Target, UPF0102 protein RUMHYD_00303 from Eubacteriales: MNQRETGAIYEKKALDYLLKQGCWLVQKNYRCPRGEIDLIVWDGDYLVFVEVKYRKGSGCGNPLEAVTLEKQRKISRTAAWYLYQTYRDKEVPCRFDVVGICDGQIQWIQDAFEYIG

Starting binder, a 124-residue nanobody: QVQLQESGGGLVQAGGSLRLSCTTSGRPVSDLVNSWFRQAPGEEREFVGAIQWVDDLTYYADSVKGRFTISRDNAKNTFYLQMNSLKTEDTAVYYCAAGPTVTVARKASFYDYWGQGTQVTVSS

Structure prediction before any mutation:
Amino acid sequence: MNQRETGAIYEKKALDYLLKQGCWLVQKNYRCPRGEIDLIVWDGDYLVFVEVKYRKGSGCGNPLEAVTLEKQRKISRTAAWYLYQTYRDKEVPCRFDVVGICDGQIQWIQDAFEYIG
Amino acid sequence: QVQLQESGGGLVQAGGSLRLSCTTSGRPVSDLVNSWFRQAPGEEREFVGAIQWVDDLTYYADSVKGRFTISRDNAKNTFYLQMNSLKTEDTAVYYCAAGPTVTVARKASFYDYWGQGTQVTVSS
Repeated sequence: MNQRETGAIYEKKALDYLLKQGCWLVQKNYRCPRGEIDLIVWDGDYLVFVEVKYRKGSGCGNPLEAVTLEKQRKISRTAAWYLYQTYRDKEVPCRFDVVGICDGQIQWIQDAFEYIG
Repeated sequence: QVQLQESGGGLVQAGGSLRLSCTTSGRPVSDLVNSWFRQAPGEEREFVGAIQWVDDLTYYADSVKGRFTISRDNAKNTFYLQMNSLKTEDTAVYYCAAGPTVTVARKASFYDYWGQGTQVTVSS
């Protein structure tokens, strides 16, 4: 199973978890010239940009630590592009979450990082 | 350019059923997020439910969950609200609404296209 197929399995697992928690799916695998976002969901009134991280091993810690500053910046710029394209005339409360999957266990870190320009 | 028209409203006794239709023109119903809202006198427009183009995922307000079902018929360019086990509290003007394919939301302000409304009255 290649990296893309492995990523798709874990993204589906993260999505299923978020739906069970009451989130509403907006978009999967959003792409623009600025980068990519794994999942976009509503959690209540917040539009949430979600990075899914899959890890194995005994050192499954905070999944945010697996999201580099460079990745956070790319996600932020992609989210800004999405908001401009989709909601330019509307005020939309937003946040950035990380869903970590480690040895079958899911950690949902809400408000994991702030926008980075 | 998208136009919506509701039909099927009326008077029904509590415990009864009613099906509302929303005929869509201008774009295929399958390309839109389709939703239903309702408004009782003196109240704000309240989200009822929505159906999304991705996997036809459906979402409902807690007050109607298990009693109301949203569906659509792509061939007729129409989507529906099946209302079962109706209560007097369901009395309202019902509106269909639609937005771009990426605008599933519970707030009315996120939907671009609206019908004119159809009255549903549930008597005891």

The site on the target combines strand residues Trp24 to Lys28 and Trp42, a helical stretch bearing Thr86 and Tyr87, and loops carrying the charged Asp45, Arg88, Lys90 and Glu91. In the starting binder, CDR2 lies against target Trp24, Leu25 and Val26, and framework Phe47 also rests on Trp24. CDR3 reaches across the target's Trp24 and Trp42 to Tyr87 and Lys90.

All structures and outcomes here are computed predictions, not experimental measurements. Numbering is sequential along each chain and follows no antibody scheme. Each trial is made on, and compared with, the best design so far, called the reference.

In trial 1, predicted binding after Tyr59→Ala is weaker. In the reference, this CDR2 tyrosine lies against target Trp24 and hydrogen bonds to the backbone of target Leu25. Alanine has neither the ring nor the hydroxyl, which probably accounts for the loss, although the variant cannot be placed on the target reliably.

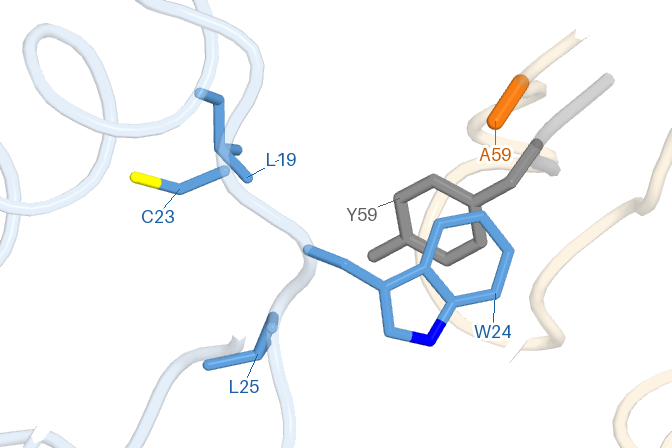
Tyr59→Ala, with the old side chain in gray, the new one in orange, and target Leu19, Cys23, Trp24 and Leu25 in blue. These views use one predicted model apiece and draw its polar contacts as dashes; the text counts only contacts that most of the models share.

In trial 2, the Ala105→Tyr/Phe110→Tyr variant loses predicted affinity. Both original CDR3 residues touch target Trp42, and Phe110 also meets target Tyr87, Lys90 and Val92. The variant has no dependable binding geometry. Crowding around Trp42 is plausible, but the effects of the two substitutions cannot be separated.

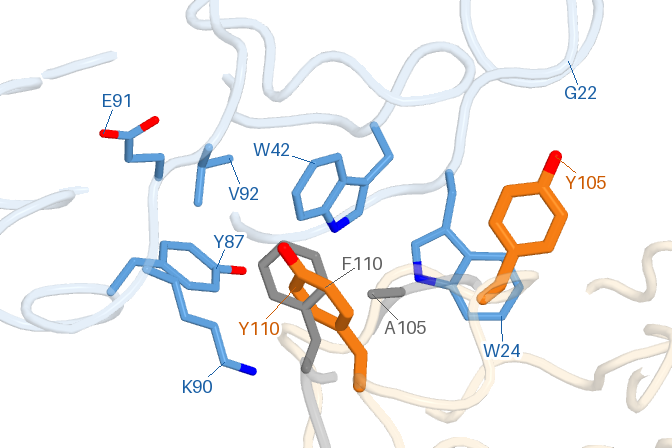
Ala105→Tyr/Phe110→Tyr, with target residues including Trp24, Trp42, Tyr87 and Lys90.

Here is what Ser109→Tyr does in trial 3: it raises predicted affinity. The CDR3 serine only grazes target Lys90, whereas tyrosine lies against that lysine and hydrogen bonds to the backbone of target Glu91. An aromatic ring suits the hydrocarbon stem of lysine, and the added reach likely brings the loop backbone within range. Binder Lys107 also gains a salt bridge to target Asp45. This variant becomes the reference.

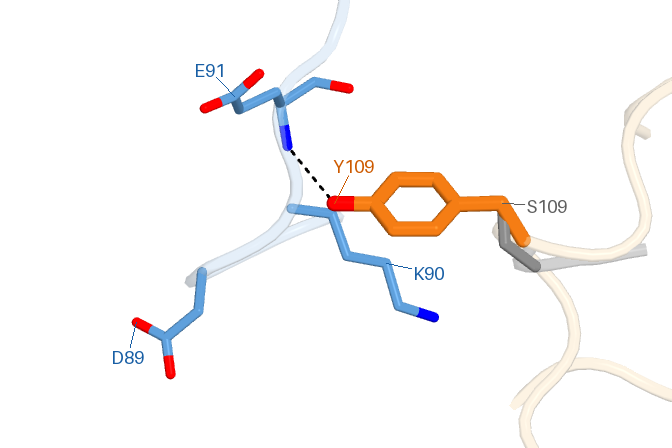
Ser109→Tyr beside target Asp89, Lys90 and Glu91.

In trial 4, the Ala105→Arg substitution severely compromises predicted affinity for the target. Alanine sets its methyl group against target Trp42, while the arginine variant finds no convincing placement. A long, charged side chain may simply not fit here, a reading consistent with the earlier pair that put tyrosine at this position.

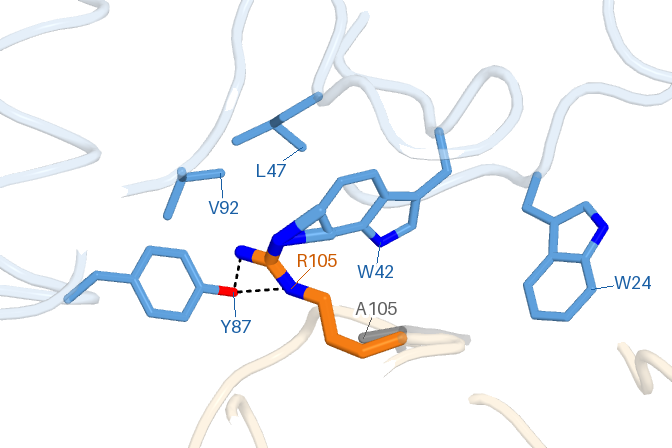
Ala105→Arg among target Trp24, Trp42, Leu47, Tyr87 and Val92.

If the binder is given Tyr59→Phe, as in trial 5, it is predicted to bind the target far worse. Phenylalanine retains the ring that meets target Trp24 but lacks the hydroxyl for bonding to the target's Leu25 backbone, and the modelled complex becomes uncertain. This suggests that the ring alone is not enough.

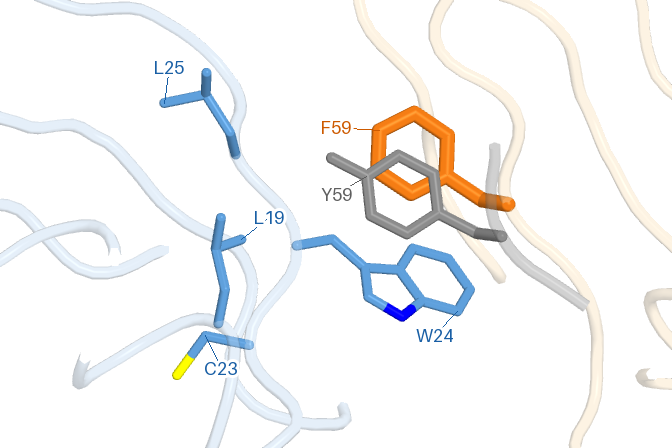
Tyr59→Phe with target Leu19, Cys23, Trp24 and Leu25.

In trial 6, Phe110→Leu is expected to improve binding. Leucine keeps the contacts with target Trp42, Tyr87 and Lys90 and gives up the one with Val92. Those contacts alone do not explain the gain, though a smaller, more flexible hydrophobic side chain may settle more easily against the target's rings. Leu110 joins Tyr109 in the reference.

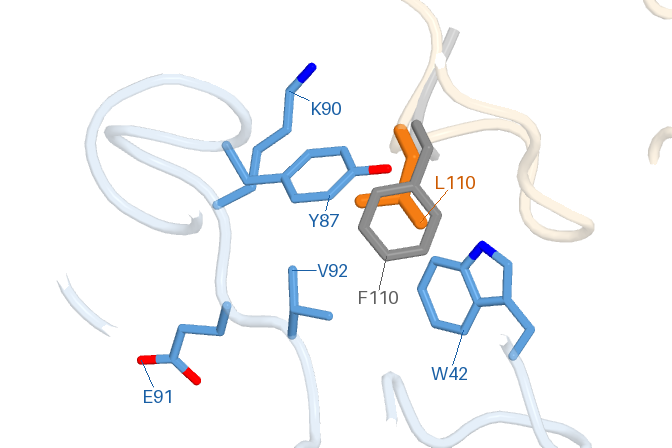
Phe110→Leu among target Trp42, Tyr87, Lys90, Glu91 and Val92.

In trial 7, computed binding after Lys107→Met is weaker. The CDR3 lysine forms a salt bridge with target Asp45. Methionine lies against Asp45 and Trp42 but has no charge to pair, and the reference's salt bridge between binder Asp55 and target Lys28 also disappears. The new packing appears to be a poor exchange for the ion pairs.

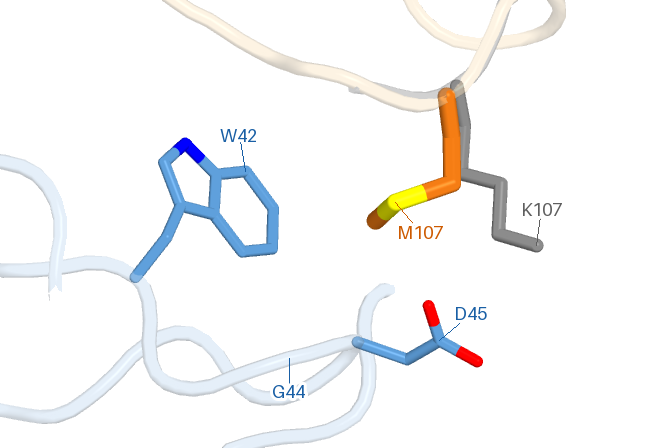
Lys107→Met near target Trp42, Gly44 and Asp45.

In trial 8, the Leu110→Ile variant loses modelled affinity. Isoleucine still meets target Trp42 and Tyr87 but no longer Lys90. Binder Val104 also loses touch with target Val26, and binder Tyr109 loses its hydrogen bond to target Glu91. Since the two side chains are isomers, shape is the likely cause: branching next to the backbone may shift CDR3.

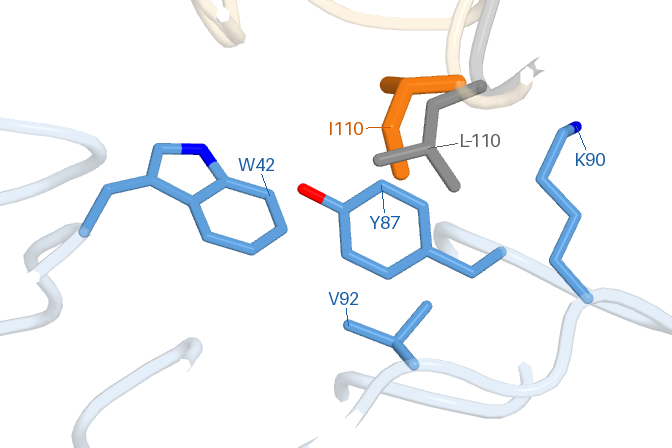
Leu110→Ile with target Trp42, Tyr87, Lys90 and Val92.

Here is what Thr101→Asn/Val104→Asp does in trial 9: it sharply lowers predicted affinity. In the reference CDR3, Thr101 just brushes target Thr86, while Val104 sits against target Trp24 and Val26 and hydrogen bonds through its own backbone to Trp42. The variant's contacts cannot be read reliably. Burying a carboxylate in that hydrophobic patch could be costly, but neither substitution is tested alone.

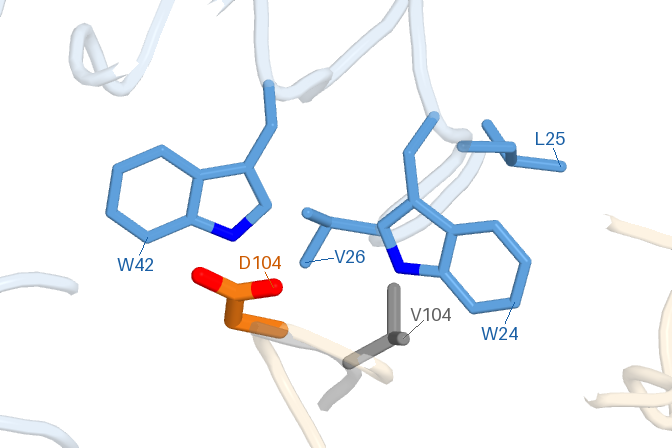
Val104→Asp, one substitution of the pair, with target Trp24, Leu25, Val26 and Trp42.

In trial 10, the Tyr111→Asn substitution heavily compromises computed affinity for the target. The tyrosine makes only marginal contact with target Lys90, yet without it no trustworthy complex emerges. Direct contacts do not explain so large a loss. One possibility is that the ring supports the shape of CDR3 from within the binder.

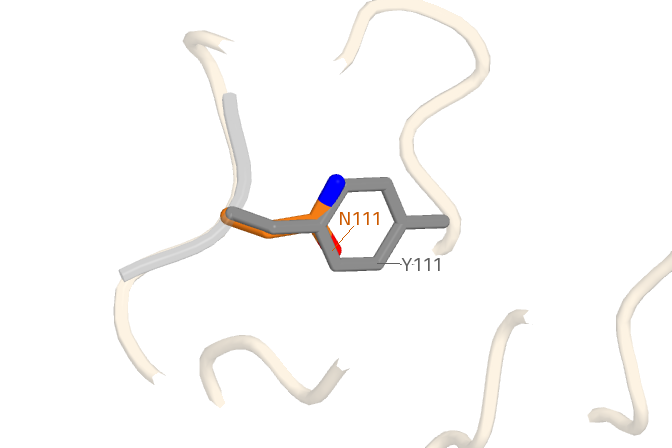
Tyr111→Asn, with no target residue close enough to be drawn.

If the binder is given Thr101→His, as in trial 11, it is predicted to bind the target worse. Histidine rests against target Thr86, which threonine hardly reaches. The contacts leave the loss unexplained, and show that touching more of the target does not guarantee a better design.

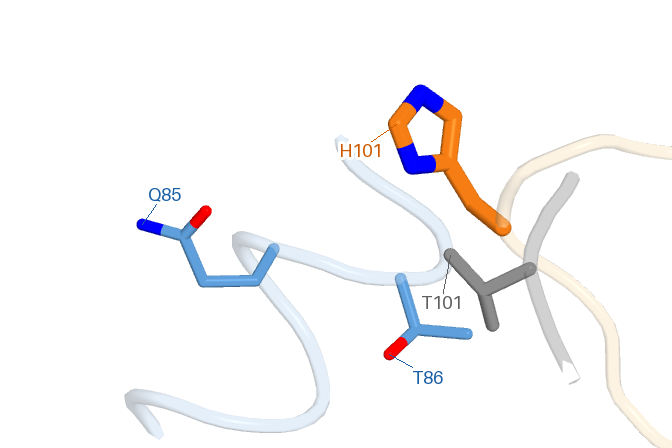
Thr101→His beside target Gln85 and Thr86.

In trial 12, Val102→Gly is expected to leave binding about as is. This CDR3 valine only skims target Val26 and Gln27, and glycine keeps a faint contact with Val26. Binder Arg106 gains a hydrogen bond to the backbone of target Gly44. The valine seems to contribute little, or the new bond offsets its removal. The reference keeps Val102.

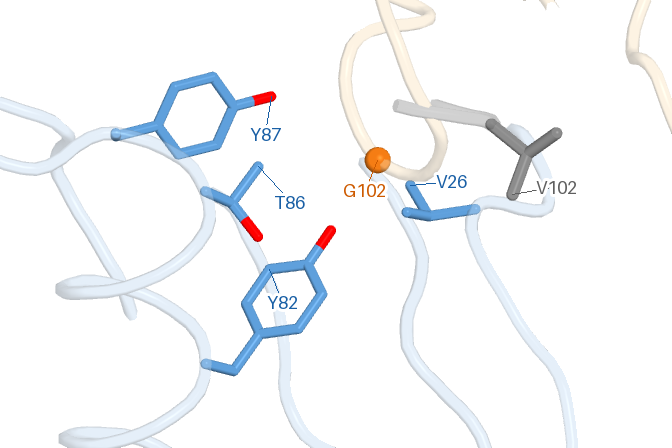
Val102→Gly, with the old binder laid onto the new pose, near target Val26, Tyr82, Thr86 and Tyr87.

In trial 13, modelled binding after Tyr59→His is weaker. Like tyrosine, histidine lies against target Trp24 and hydrogen bonds to the Leu25 backbone, but binder Asp55 loses its salt bridge to target Lys28. A ring that can donate a hydrogen bond apparently preserves the binding mode, while its shorter reach may pull CDR2 out of its preferred position.

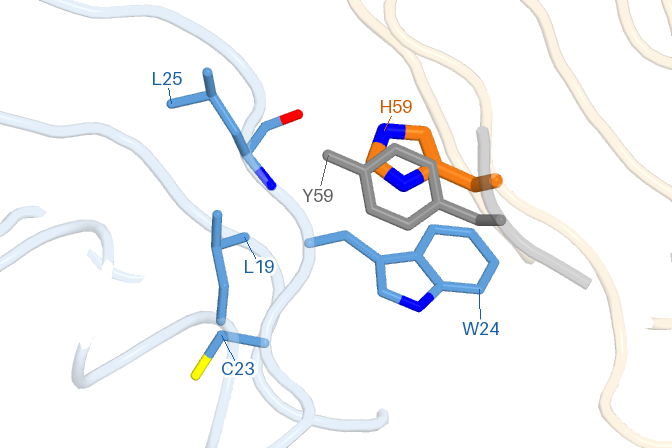
Tyr59→His with target Leu19, Cys23, Trp24 and Leu25.

In trial 14, the Leu57→Val/Pro100→Arg variant gains a great deal of predicted affinity. In CDR2, valine largely gives up leucine's contact with target Leu25. In CDR3, proline's packing against target Tyr87 gives way to arginine's against target Arg88, despite the nearby positive charges of Arg88 and Lys90. Binder Thr101 gains a hydrogen bond to target Thr86, binder Asp55 trades its salt bridge with target Lys28 for packing, and binder Leu110 leaves target Lys90. Both loops seem to resettle, and neither substitution can take the credit alone. Both pass into the reference.

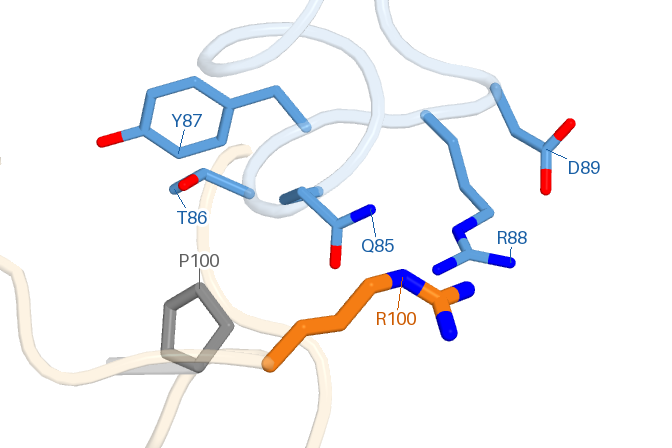
Pro100→Arg, one substitution of the pair, with target Gln85, Thr86, Tyr87, Arg88 and Asp89.

Here is what Asp55→Gly does in trial 15: it lowers predicted affinity. The CDR2 aspartate lies against target Leu25 and Lys28 and hydrogen bonds to the Lys28 backbone. Glycine makes no lasting contact, so the loop probably loses an attachment to the strand and may also become more flexible.

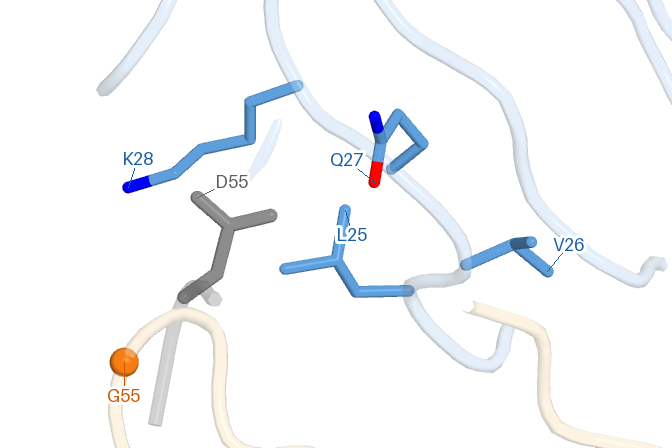
Asp55→Gly alongside target Leu25, Val26, Gln27 and Lys28.

In trial 16, the Gln52→Ala substitution greatly compromises modelled affinity for the target. The CDR2 glutamine hydrogen bonds to the backbone of target Val26, whereas alanine has no consistent contact. Binder Asp55 regains its salt bridge to target Lys28 and binder Leu110 its contact with target Lys90, but these do not compensate. The amide's bond to the strand therefore looks central.

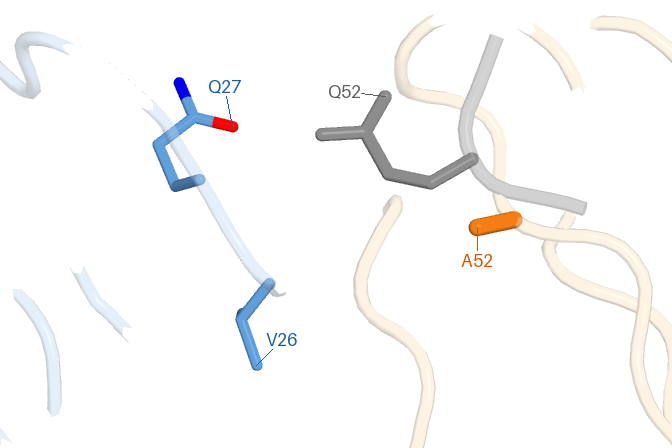
Gln52→Ala beside target Val26 and Gln27.

If the binder is given Tyr59→Leu, as in trial 17, it is expected to bind the target far worse. Leucine offers neither an aromatic face to target Trp24 nor a side-chain donor to the Leu25 backbone, and the variant's position on the target is unresolved. As with alanine and phenylalanine, a purely nonpolar side chain seems insufficient here.

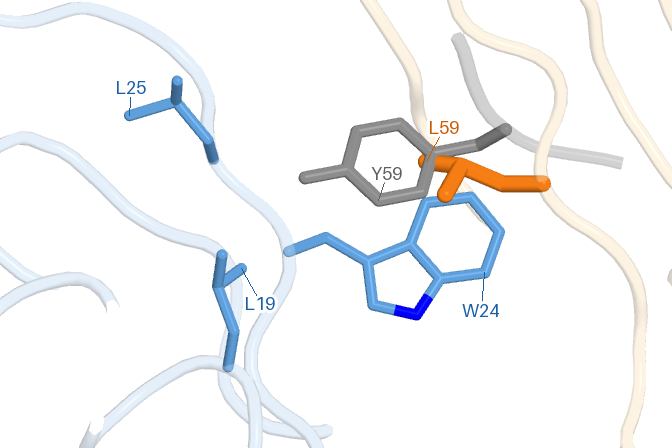
Tyr59→Leu with target Leu19, Trp24 and Leu25.

The best design of the series is the reference from trial 14, carrying Leu57→Val/Pro100→Arg/Ser109→Tyr/Phe110→Leu. Its predicted binding is far better than that of the starting binder, and its interface is modelled with confidence.

Best design: QVQLQESGGGLVQAGGSLRLSCTTSGRPVSDLVNSWFRQAPGEEREFVGAIQWVDDVTYYADSVKGRFTISRDNAKNTFYLQMNSLKTEDTAVYYCAAGRTVTVARKAYLYDYWGQGTQVTVSS

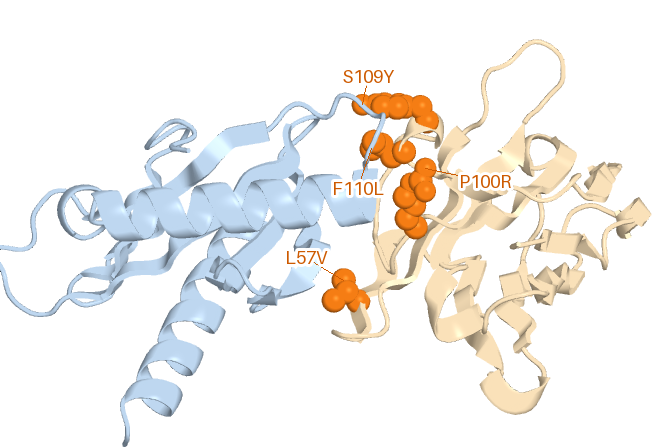
The whole complex, with the target in pale blue, the binder in pale orange, and side chains that differ from the start as orange spheres.

The predictions favor a binder whose CDR2 hydrogen bonds to the backbone of the target strand: Tyr59 to Leu25, Gln52 to Val26 and Asp55 to Lys28. Position 59 does best with both ring and hydroxyl, and histidine is only a partial stand-in. Binder Phe47, Val104 and Arg106 help cover target Trp24. Against target Trp42, compact hydrophobic side chains are favored, with alanine at binder position 105 and leucine, ahead of phenylalanine or isoleucine, at 110.

Around this core, the favored design pairs binder Lys107 with target Asp45 and binder Asp112 with target Lys90, and extends Tyr109 to the target's Glu91 backbone. Binder Thr101 and Thr103 hydrogen bond to target Thr86 and Tyr87. Binder Val57 and Arg100 are supported only as a pair, while position 102 tolerates glycine. The predictions argue against removing the CDR2 hydrogen bonds, adding bulk at 105, neutralizing 107, placing histidine at 101 and, less certainly, putting a charge at 104. They also favor keeping binder Tyr111, even though it scarcely meets the target.